The target is ribosomal protein S18 acetylase RimI from Allokutzneria.

Target sequence: MSEDLRIRAADLADLDDLSEIHTRARASYYRGHVDERVLVDPDQAARRRDVIEGFLYSPDQALLCAELDGRLVGFTAAGPSHDPDADPARVGELYSLYVAPPSWRRGVGGELLRAAVSRLRVSFGYLTLWVWERNARARSFFAARGWWLDEMARRADCPSFVRYQRHL

Starting nanobody (VHH), numbered sequentially along the chain: QLQLVESGGGLVQAGGSMRLSCAASGSISNFIMGWHRQAPGKQRELVAAIGIKYIGYDDSVKGRFTISRDNTKNTVYLQMNSLKVEDTAVYYCARYRLDSGYGLAYWGQGTQVTVSS

Predicted complex (target, then binder):
């Protein structure tokens, strides 16, 4: 049976599902590298939910979700760069790209990225994103899709993250 | 570039009050903002955080401290009442990134709060 994958703008009714996807995806990426109590902390989950809701109210930002057979399986958020060294009028940023672990290797991430880039290219010719240096899956995913490491970028507050860039 | 500048710290008697401010050089409207503190010899700890609808406090300050924000001034405040000697610390303003993983924030330079008995 073929699966029906749709990418659409998220809305308020999606918020609980998006928050759950975010929590599960982060737990999958960081398990064994941070205290498990931090990964499941209800207070941190509440803060993440609040930030996701904020994208719904920000006209210069996009929050897109992926539906597979009617169920939310991933999301992406994008907009002007938040980085201190970037001009937000000229640099776009992929803030997040999360796919629920059961839906990995189904093309969901690629379609979410394509949709996010499609939204960003309207306003920006240069895009960036940050990825945890030990997330080999994500680094390979972006490299295969025309993103490359920005060796000049560094984060004084979190040196374990690396920035990738792409010209459009 | 984003800059976060804390102010309002200083010396205060136990039982007293103090208000900290954090001025941002850019918009804070859609971000979780927080105050952290670091006492001598201790790790930096979360004191309070504020989002669009979210407000949260460490148990040690609940009922005594109030976090607030003025998005039109890009400023976050921490009103500290009924101060105790154990509240002595450098207080840091933070702006959190949504999907940066645990512990990622942009930090201010800090402001010293000293509570004398």
């Amino acid at each position: 049976m073929s699966e029906d994958l749709r990418i659409r703008a998220a809305d308020l009714a999606d918020l609980d599902d998006l928050s759950e996807i975010h929590t599960r995806a982060r737990a999958s990426y960081y398990r064994g590298h941070v205290d498990e109590r931090v990964l499941v902390d209800p207070d941190q989950a509440a803060r993440r939910r609040d930030v996701i809701e904020g994208f719904l109210y920000s006209p210069d930002q996009a929050l897109l979700c992926a539906e597979l057979d009617g169920r939310l399986v991933g999301f992406t958020a994008a907009g002007p760069s938040h980085d201190p060294d970037a001009d937000p009028a000229r640099v776009g940023e992929l803030y997040s790209l999360y796919v629920a672990p059961p839906s990995w290797r189904r093309g969901v991430g690629g379609e979410l990225l394509r949709a996010a880039v499609s939204r960003l290219r309207v306003s920006f010719g240069y895009l960036t994103l940050w990825v945890w240096e030990r997330n080999a899956r994500a680094r390979s995913f972006f490299a295969a899709r025309g993103w490359w490491l920005d060796e000049m970028a560094r984060r004084a507050d979190c040196p374990s993250f690396v920035r990738y860039q792409r010209h459009l | 570039q984003l800059q976060l500048v804390e102010s309002g710290g200083g010396l205060v008697q136990a039982g007293g009050s103090m208000r900290l401010s954090c001025a941002a050089s850019g918009s804070i409207s859609n971000f979780i903002m927080g105050w952290h503190r670091q006492a001598p010899g201790k790790q930096r700890e979360l004191v309070a955080a504020i989002g669009i609808k979210y407000i949260g406090y460490d148990d040690s300050v609940k009922g005594r401290f109030t976090i607030s924000r003025d998005n039109t001034k890009n400023t976050v405040y921490l009103q500290m009442n009924s101060l105790k000697v154990e509240d002595t610390a450098v207080y840091y303003c933070a702006r959190y990134r949504l999907d940066s993983g645990y512990g990622l924030a942009y930090w201010g330079q800090g402001t010293q709060v000293t509570v004398s008995s």

All structures and effects here are computed rather than measured, with each outcome resting on how a structure prediction scores the interface.

## Variant 1: L98F

In the starting design, the first reference, binder Leu98 of CDR3 packs against target Val51 and Phe55. With phenylalanine there, the variant is about level by the score. The ring keeps both partners and adds target Tyr95, so the site seems to accept extra bulk without rewarding it. Leu98 stays.

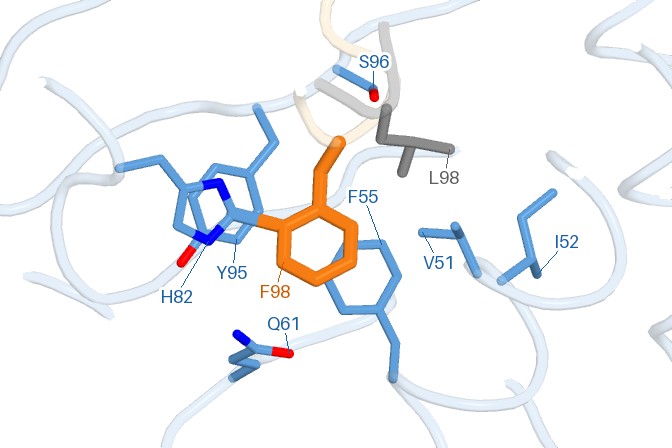
L98F near target Val51, Phe55 and Tyr95, with the old side chain gray, the new one orange and target residues blue. The close-ups each come from a single predicted structure, whose polar contacts are dashed; the description keeps to bonds found in a majority of the models.

## Variant 2: K53W

Binder Lys53, in CDR2, forms a salt bridge with target Glu53 and a backbone hydrogen bond to Asp50. Tryptophan is inferior by the score. No reliable pose emerges, so the cause is uncertain, though a bulky neutral ring cannot replace the charge pair.

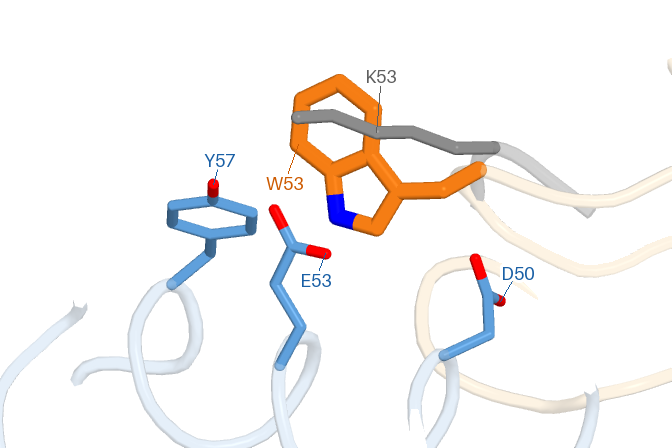
K53W overlaid on the reference pose, beside target Asp50, Glu53 and Tyr57.

## Variant 3: F31T

Binder Phe31, in CDR1, rests against target His82. Changing it to threonine leaves the score about the same. Thr31 has no steady partner, but binder Tyr106 now meets His82, which may compensate for the missing ring.

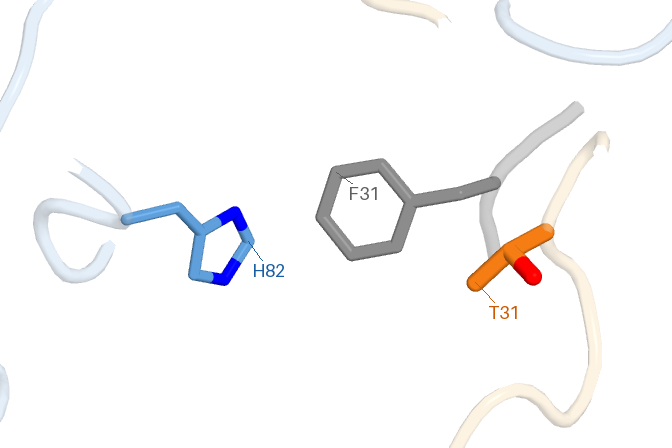
F31T beside target His82.

## Variant 4: Y102W

Binder Tyr102, in CDR3, lies against target Val38 and Gln44. The tryptophan variant is superior by the score and becomes the reference. Trp102 packs against target Arg26 and Tyr30 instead, where its broader ring probably covers the helical surface well. Elsewhere, binder Asn30 gains contact with target Gly54, and binder Leu98 with target His82.

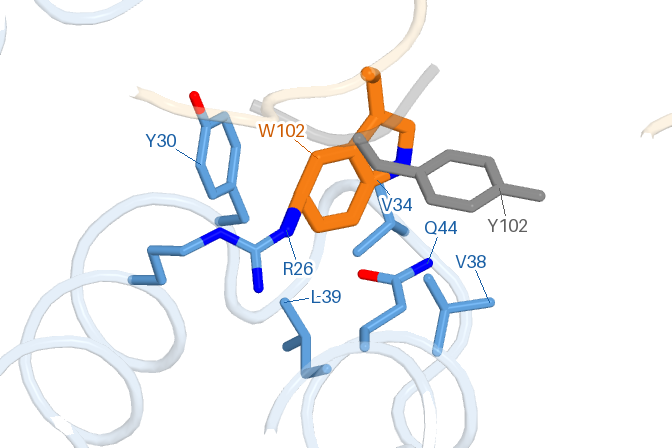
Y102W among target Arg26, Tyr30, Val38 and Gln44.

## Variant 5: G56T

Binder Gly56, in CDR2, has no steady contact with the target. By the score, threonine here is far inferior, and the complex cannot be modelled with confidence. Contacts do not explain this; the loop may need a backbone shape that a branched residue resists.

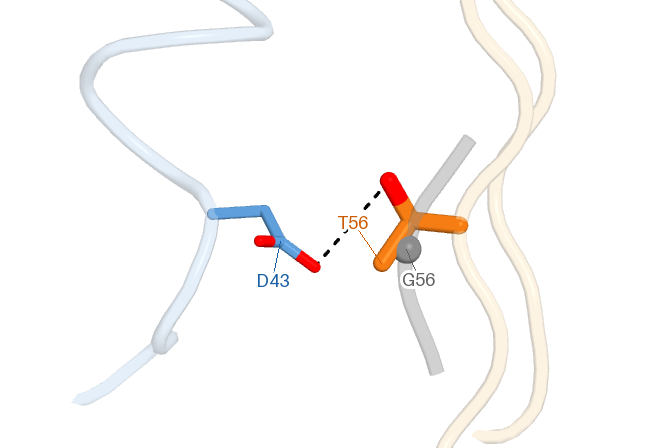
G56T shown with target Asp43.

## Variant 6: I32L

Binder Ile32, in CDR1, sits against Arg47, Asp50 and Val51 on a target helix. Leucine proves far superior by the score and joins Y102W in the reference.

Leu32 keeps Arg47 and Val51, leaves Asp50, and the pose shifts. Binder Ile52 reaches target Glu53, and binder Arg95 hydrogen bonds to the side chain of target His82 instead of its backbone. Binder Leu98 trades packing against target His82 and Tyr95 for a backbone hydrogen bond to His22. Moving the side chain's branch outward by one carbon plausibly lets the whole nanobody settle better.

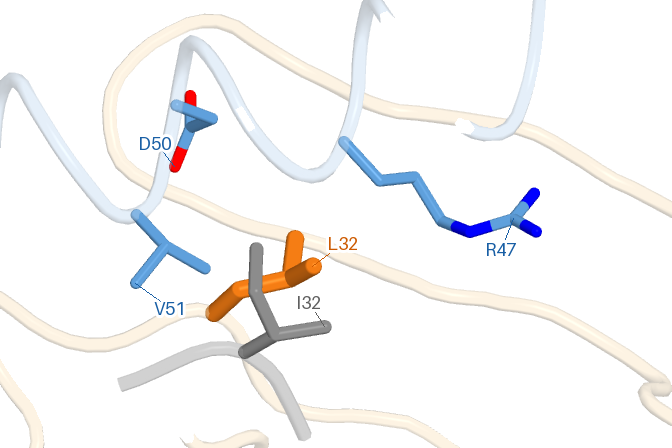
I32L against target Arg47, Asp50 and Val51.

## Variant 7: D99N

Binder Asp99, in CDR3, only grazes target His22, Tyr95, Tyr98, Trp130 and Phe161. Its neutral counterpart, asparagine, makes no clear difference to the score. Asn99 brushes the same residues except His22, suggesting that the charge matters little.

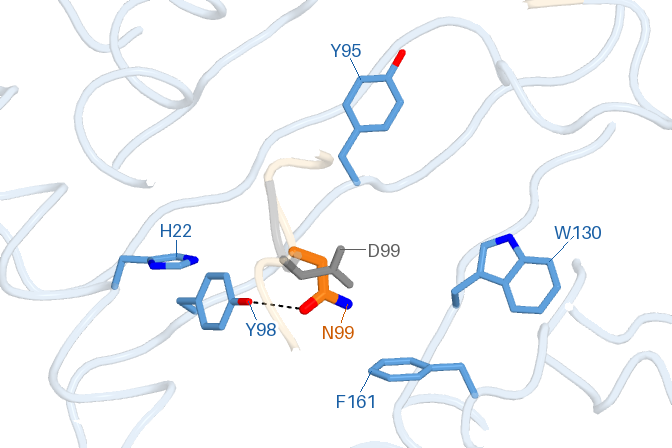
D99N among target His22, Tyr95, Tyr98, Trp130 and Phe161.

## Variant 8: I52F

Binder Ile52, in CDR2, contacts target Glu53 and Tyr57 and makes a backbone hydrogen bond to Asp50. The phenylalanine variant is inferior by the score. Phe52 retains these contacts and adds target Gly54, but the pose moves: binder Asn30 loses Gly54, and binder Leu32 loses target Val51. The ring appears to gain room at its neighbours' expense.

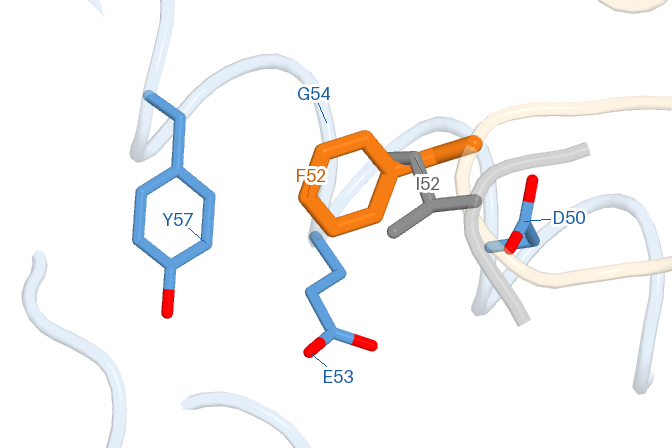
I52F beside target Asp50, Glu53, Gly54 and Tyr57.

## Variant 9: G51E

Binder Gly51, in CDR2, makes faint contact with target Asp50. Glutamate is far inferior by the score and yields no dependable pose. Crowding is a likely cause, perhaps compounded by repulsion between the two carboxylates.

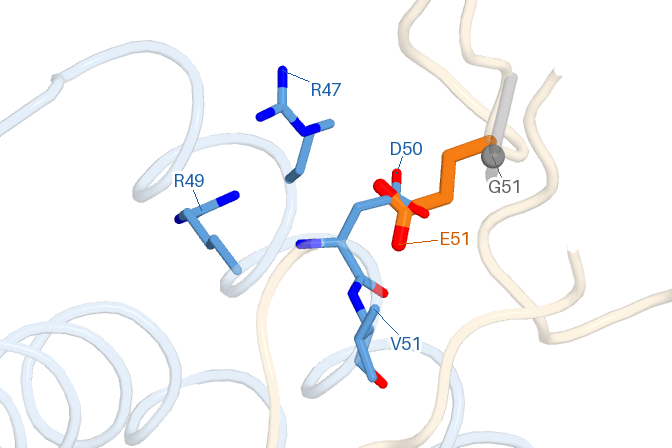
G51E overlaid on the reference pose, near target Arg47, Arg49, Asp50 and Val51.

## Variant 10: A49D

Binder Ala49, in CDR2, lightly brushes target Arg47. With aspartate, the design is far inferior by the score. Asp49 does form a salt bridge with Arg47, but binder Tyr54 loses its hydrogen bond and packing with target Asp43, and binder Arg95 loses its bond to target His82. Those losses, and possibly the cost of burying a charge, seem to outweigh the new pair.

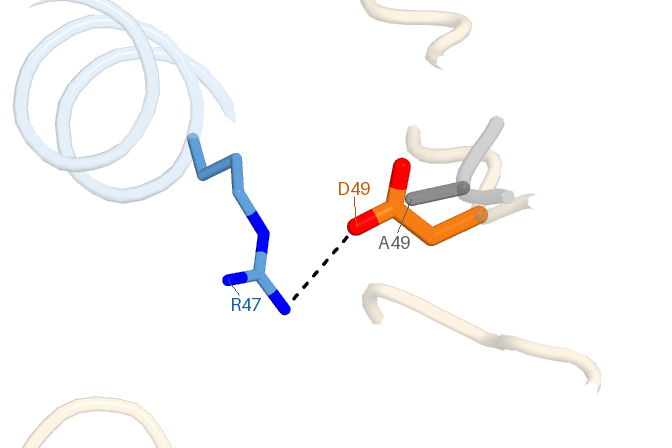
A49D beside target Arg47.

## Variant 11: R97V

Binder Arg97, in CDR3, forms salt bridges with target Asp83 and Glu93 while lying near the like charge of Arg155. Valine scores on a par with the reference, despite making no steady target contact. Relief from repulsion may offset the lost bridges. Arg97 is retained.

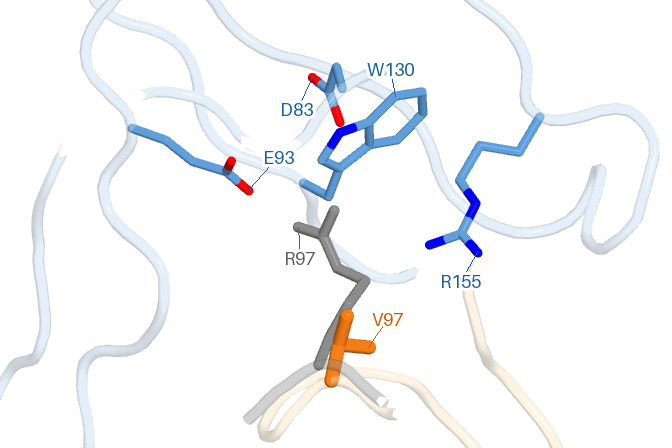
R97V near target Asp83, Glu93, Trp130 and Arg155.

## Variant 12: G51A

This change adds only a methyl group to binder Gly51, which skims target Asp50. The result is far inferior by the score. Ala51 presses against Asp50 and the pose shifts, separating binder Asn30, Leu32 and Ile52 from target Gly54, Val51 and Glu53, respectively. Since both alanine and glutamate fare badly, lack of room is a likelier explanation than charge alone.

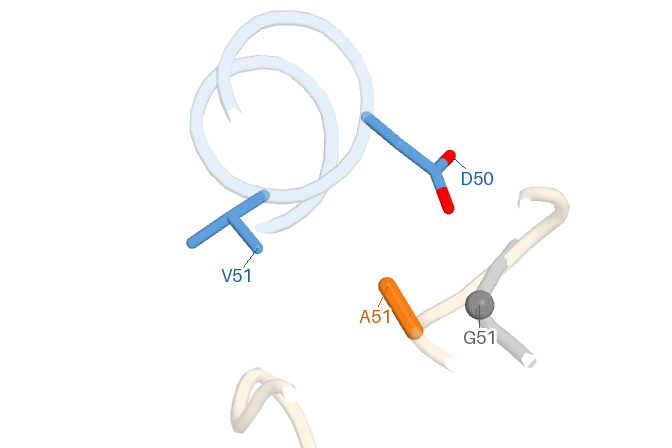
G51A against target Asp50 and Val51.

## Variant 13: L32Y

Binder Leu32 lies against target Arg47 and Val51. Replacing it with tyrosine gives a far inferior variant by the score. Tyr32 keeps both and adds Asp50, while binder Asn30 and Ile52 lose target Gly54 and Glu53. Isoleucine and tyrosine both touch Asp50 and both trail leucine, which suggests that shape counts for more here than added contact.

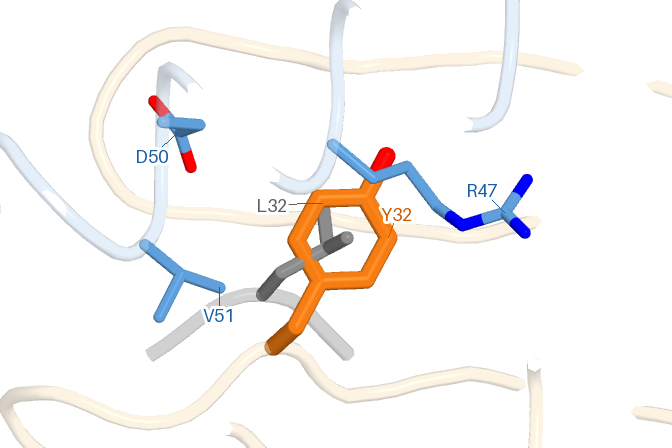
L32Y against target Arg47, Asp50 and Val51.

## Variant 14: R95T

Binder Arg95, in CDR3, packs against target His82 and hydrogen bonds to it. The score is essentially unchanged with threonine. Thr95 has no steady partner, and binder Leu104, Ala105 and Trp107 lose contacts with target Cys158, Arg155 and Asp157, respectively. This set of contacts appears dispensable.

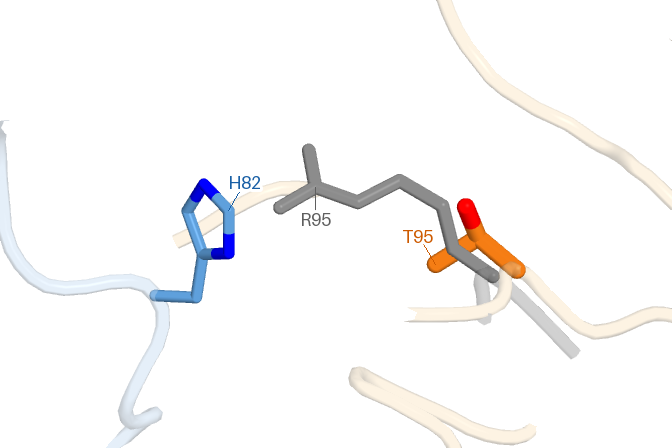
R95T beside target His82.

## Variant 15: R95L

The reference still has binder Arg95 bonded to target His82. Leucine in its place is also about even by the score. Leu95 makes no lasting target contact, while binder Tyr106 picks up target Pro84. With polar and nonpolar replacements both tolerated, the arginine probably contributes little, though it stays.

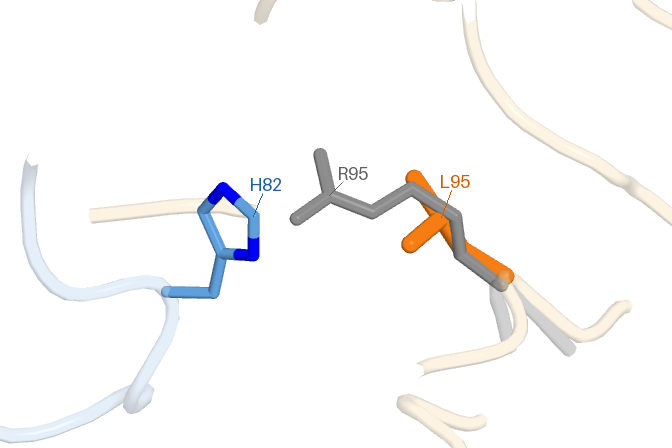
R95L beside target His82.

## Variant 16: G103E

Binder Gly103, in CDR3, scarcely meets target Asp157. The glutamate variant roughly ties with the reference and is not carried forward. Glu103 forms a salt bridge with target Arg47, and binder Trp102 gains target Phe161. The charge pair may only repay the cost of shedding water and ordering a flexible side chain.

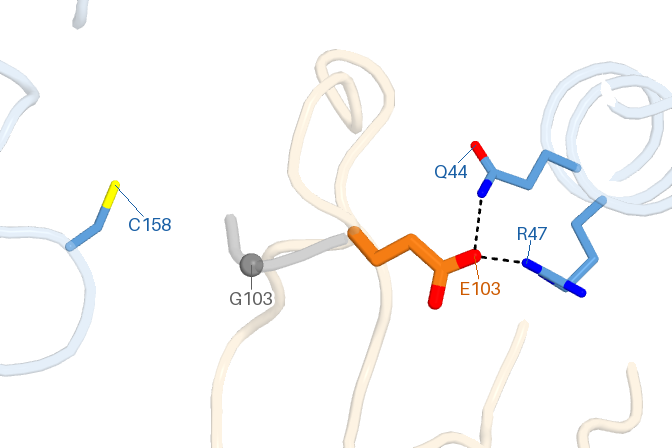
G103E near target Gln44, Arg47 and Cys158.

## Variant 17: K53R

Binder Lys53 pairs with target Glu53 and bonds through its backbone to Asp50. Arginine is superior by the score and enters the reference. Arg53 keeps the same contacts. Elsewhere, binder Trp102 gains target Phe161, and binder Leu98 gains target Arg48 while losing its backbone bond to His22. Together with K53W, this suggests that positive charge suits the site, with arginine's longer reach perhaps allowing a better fit.

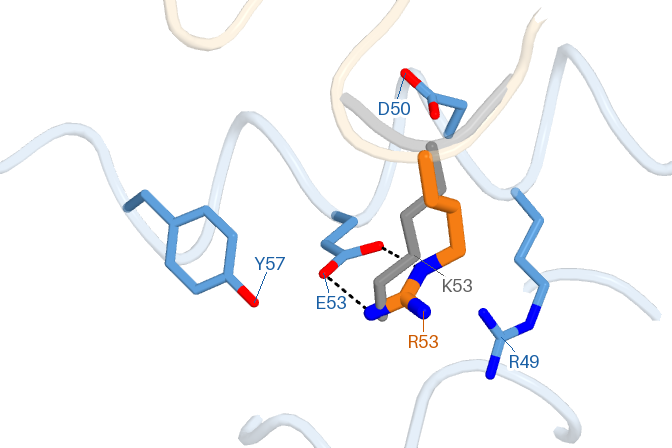
K53R near target Arg49, Asp50, Glu53 and Tyr57.

## What the predictions favor

The best design is I32L/K53R/Y102W, far superior to the start by the score and with a confidently predicted interface.

Its sequence: QLQLVESGGGLVQAGGSMRLSCAASGSISNFLMGWHRQAPGKQRELVAAIGIRYIGYDDSVKGRFTISRDNTKNTVYLQMNSLKVEDTAVYYCARYRLDSGWGLAYWGQGTQVTVSS

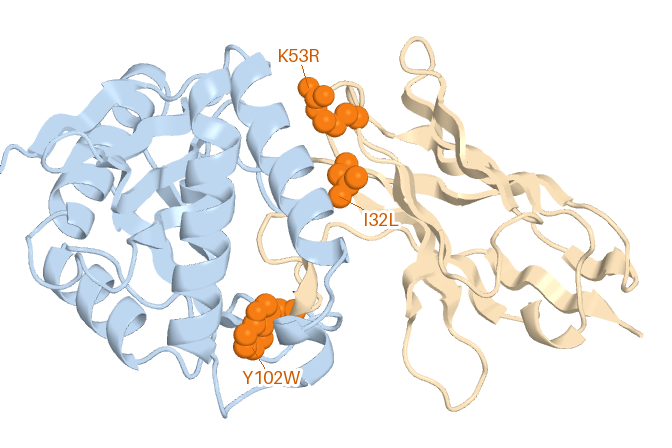
The whole final complex, with the target pale blue, the binder pale orange and side chains that differ from the start as orange spheres.

The predictions favor a close fit of CDR1 and CDR2 along the target's helical surface from Asp43 to Tyr57. That means leucine at binder position 32 against target Arg47 and Val51, isoleucine rather than phenylalanine at 52, and a positive residue at 53, preferably arginine, facing target Glu53. The backbone of binder residues 52 to 54 hydrogen bonds to target Asp50. Binder Tyr54 also bonds to target Asp43, though no variant tests it.

In CDR3, they favor large hydrophobic side chains at two sites. Binder Trp102 ends up among target Tyr30, Val34, Trp132 and Phe161. Binder Leu98, where phenylalanine is tolerated in the starting design, covers a patch including target Val51, Ile52, Phe55 and Phe75. Binder positions 31, 95, 97, 99 and 103 are indifferent to the changes tried.

The predictions argue against replacing binder Gly51 or Gly56, placing aspartate at 49, or putting aromatic rings at 32, 52 or 53. New salt bridges to target Arg47 bring no gain, so predicted binding appears to depend more on fitting the helix than on adding charge pairs.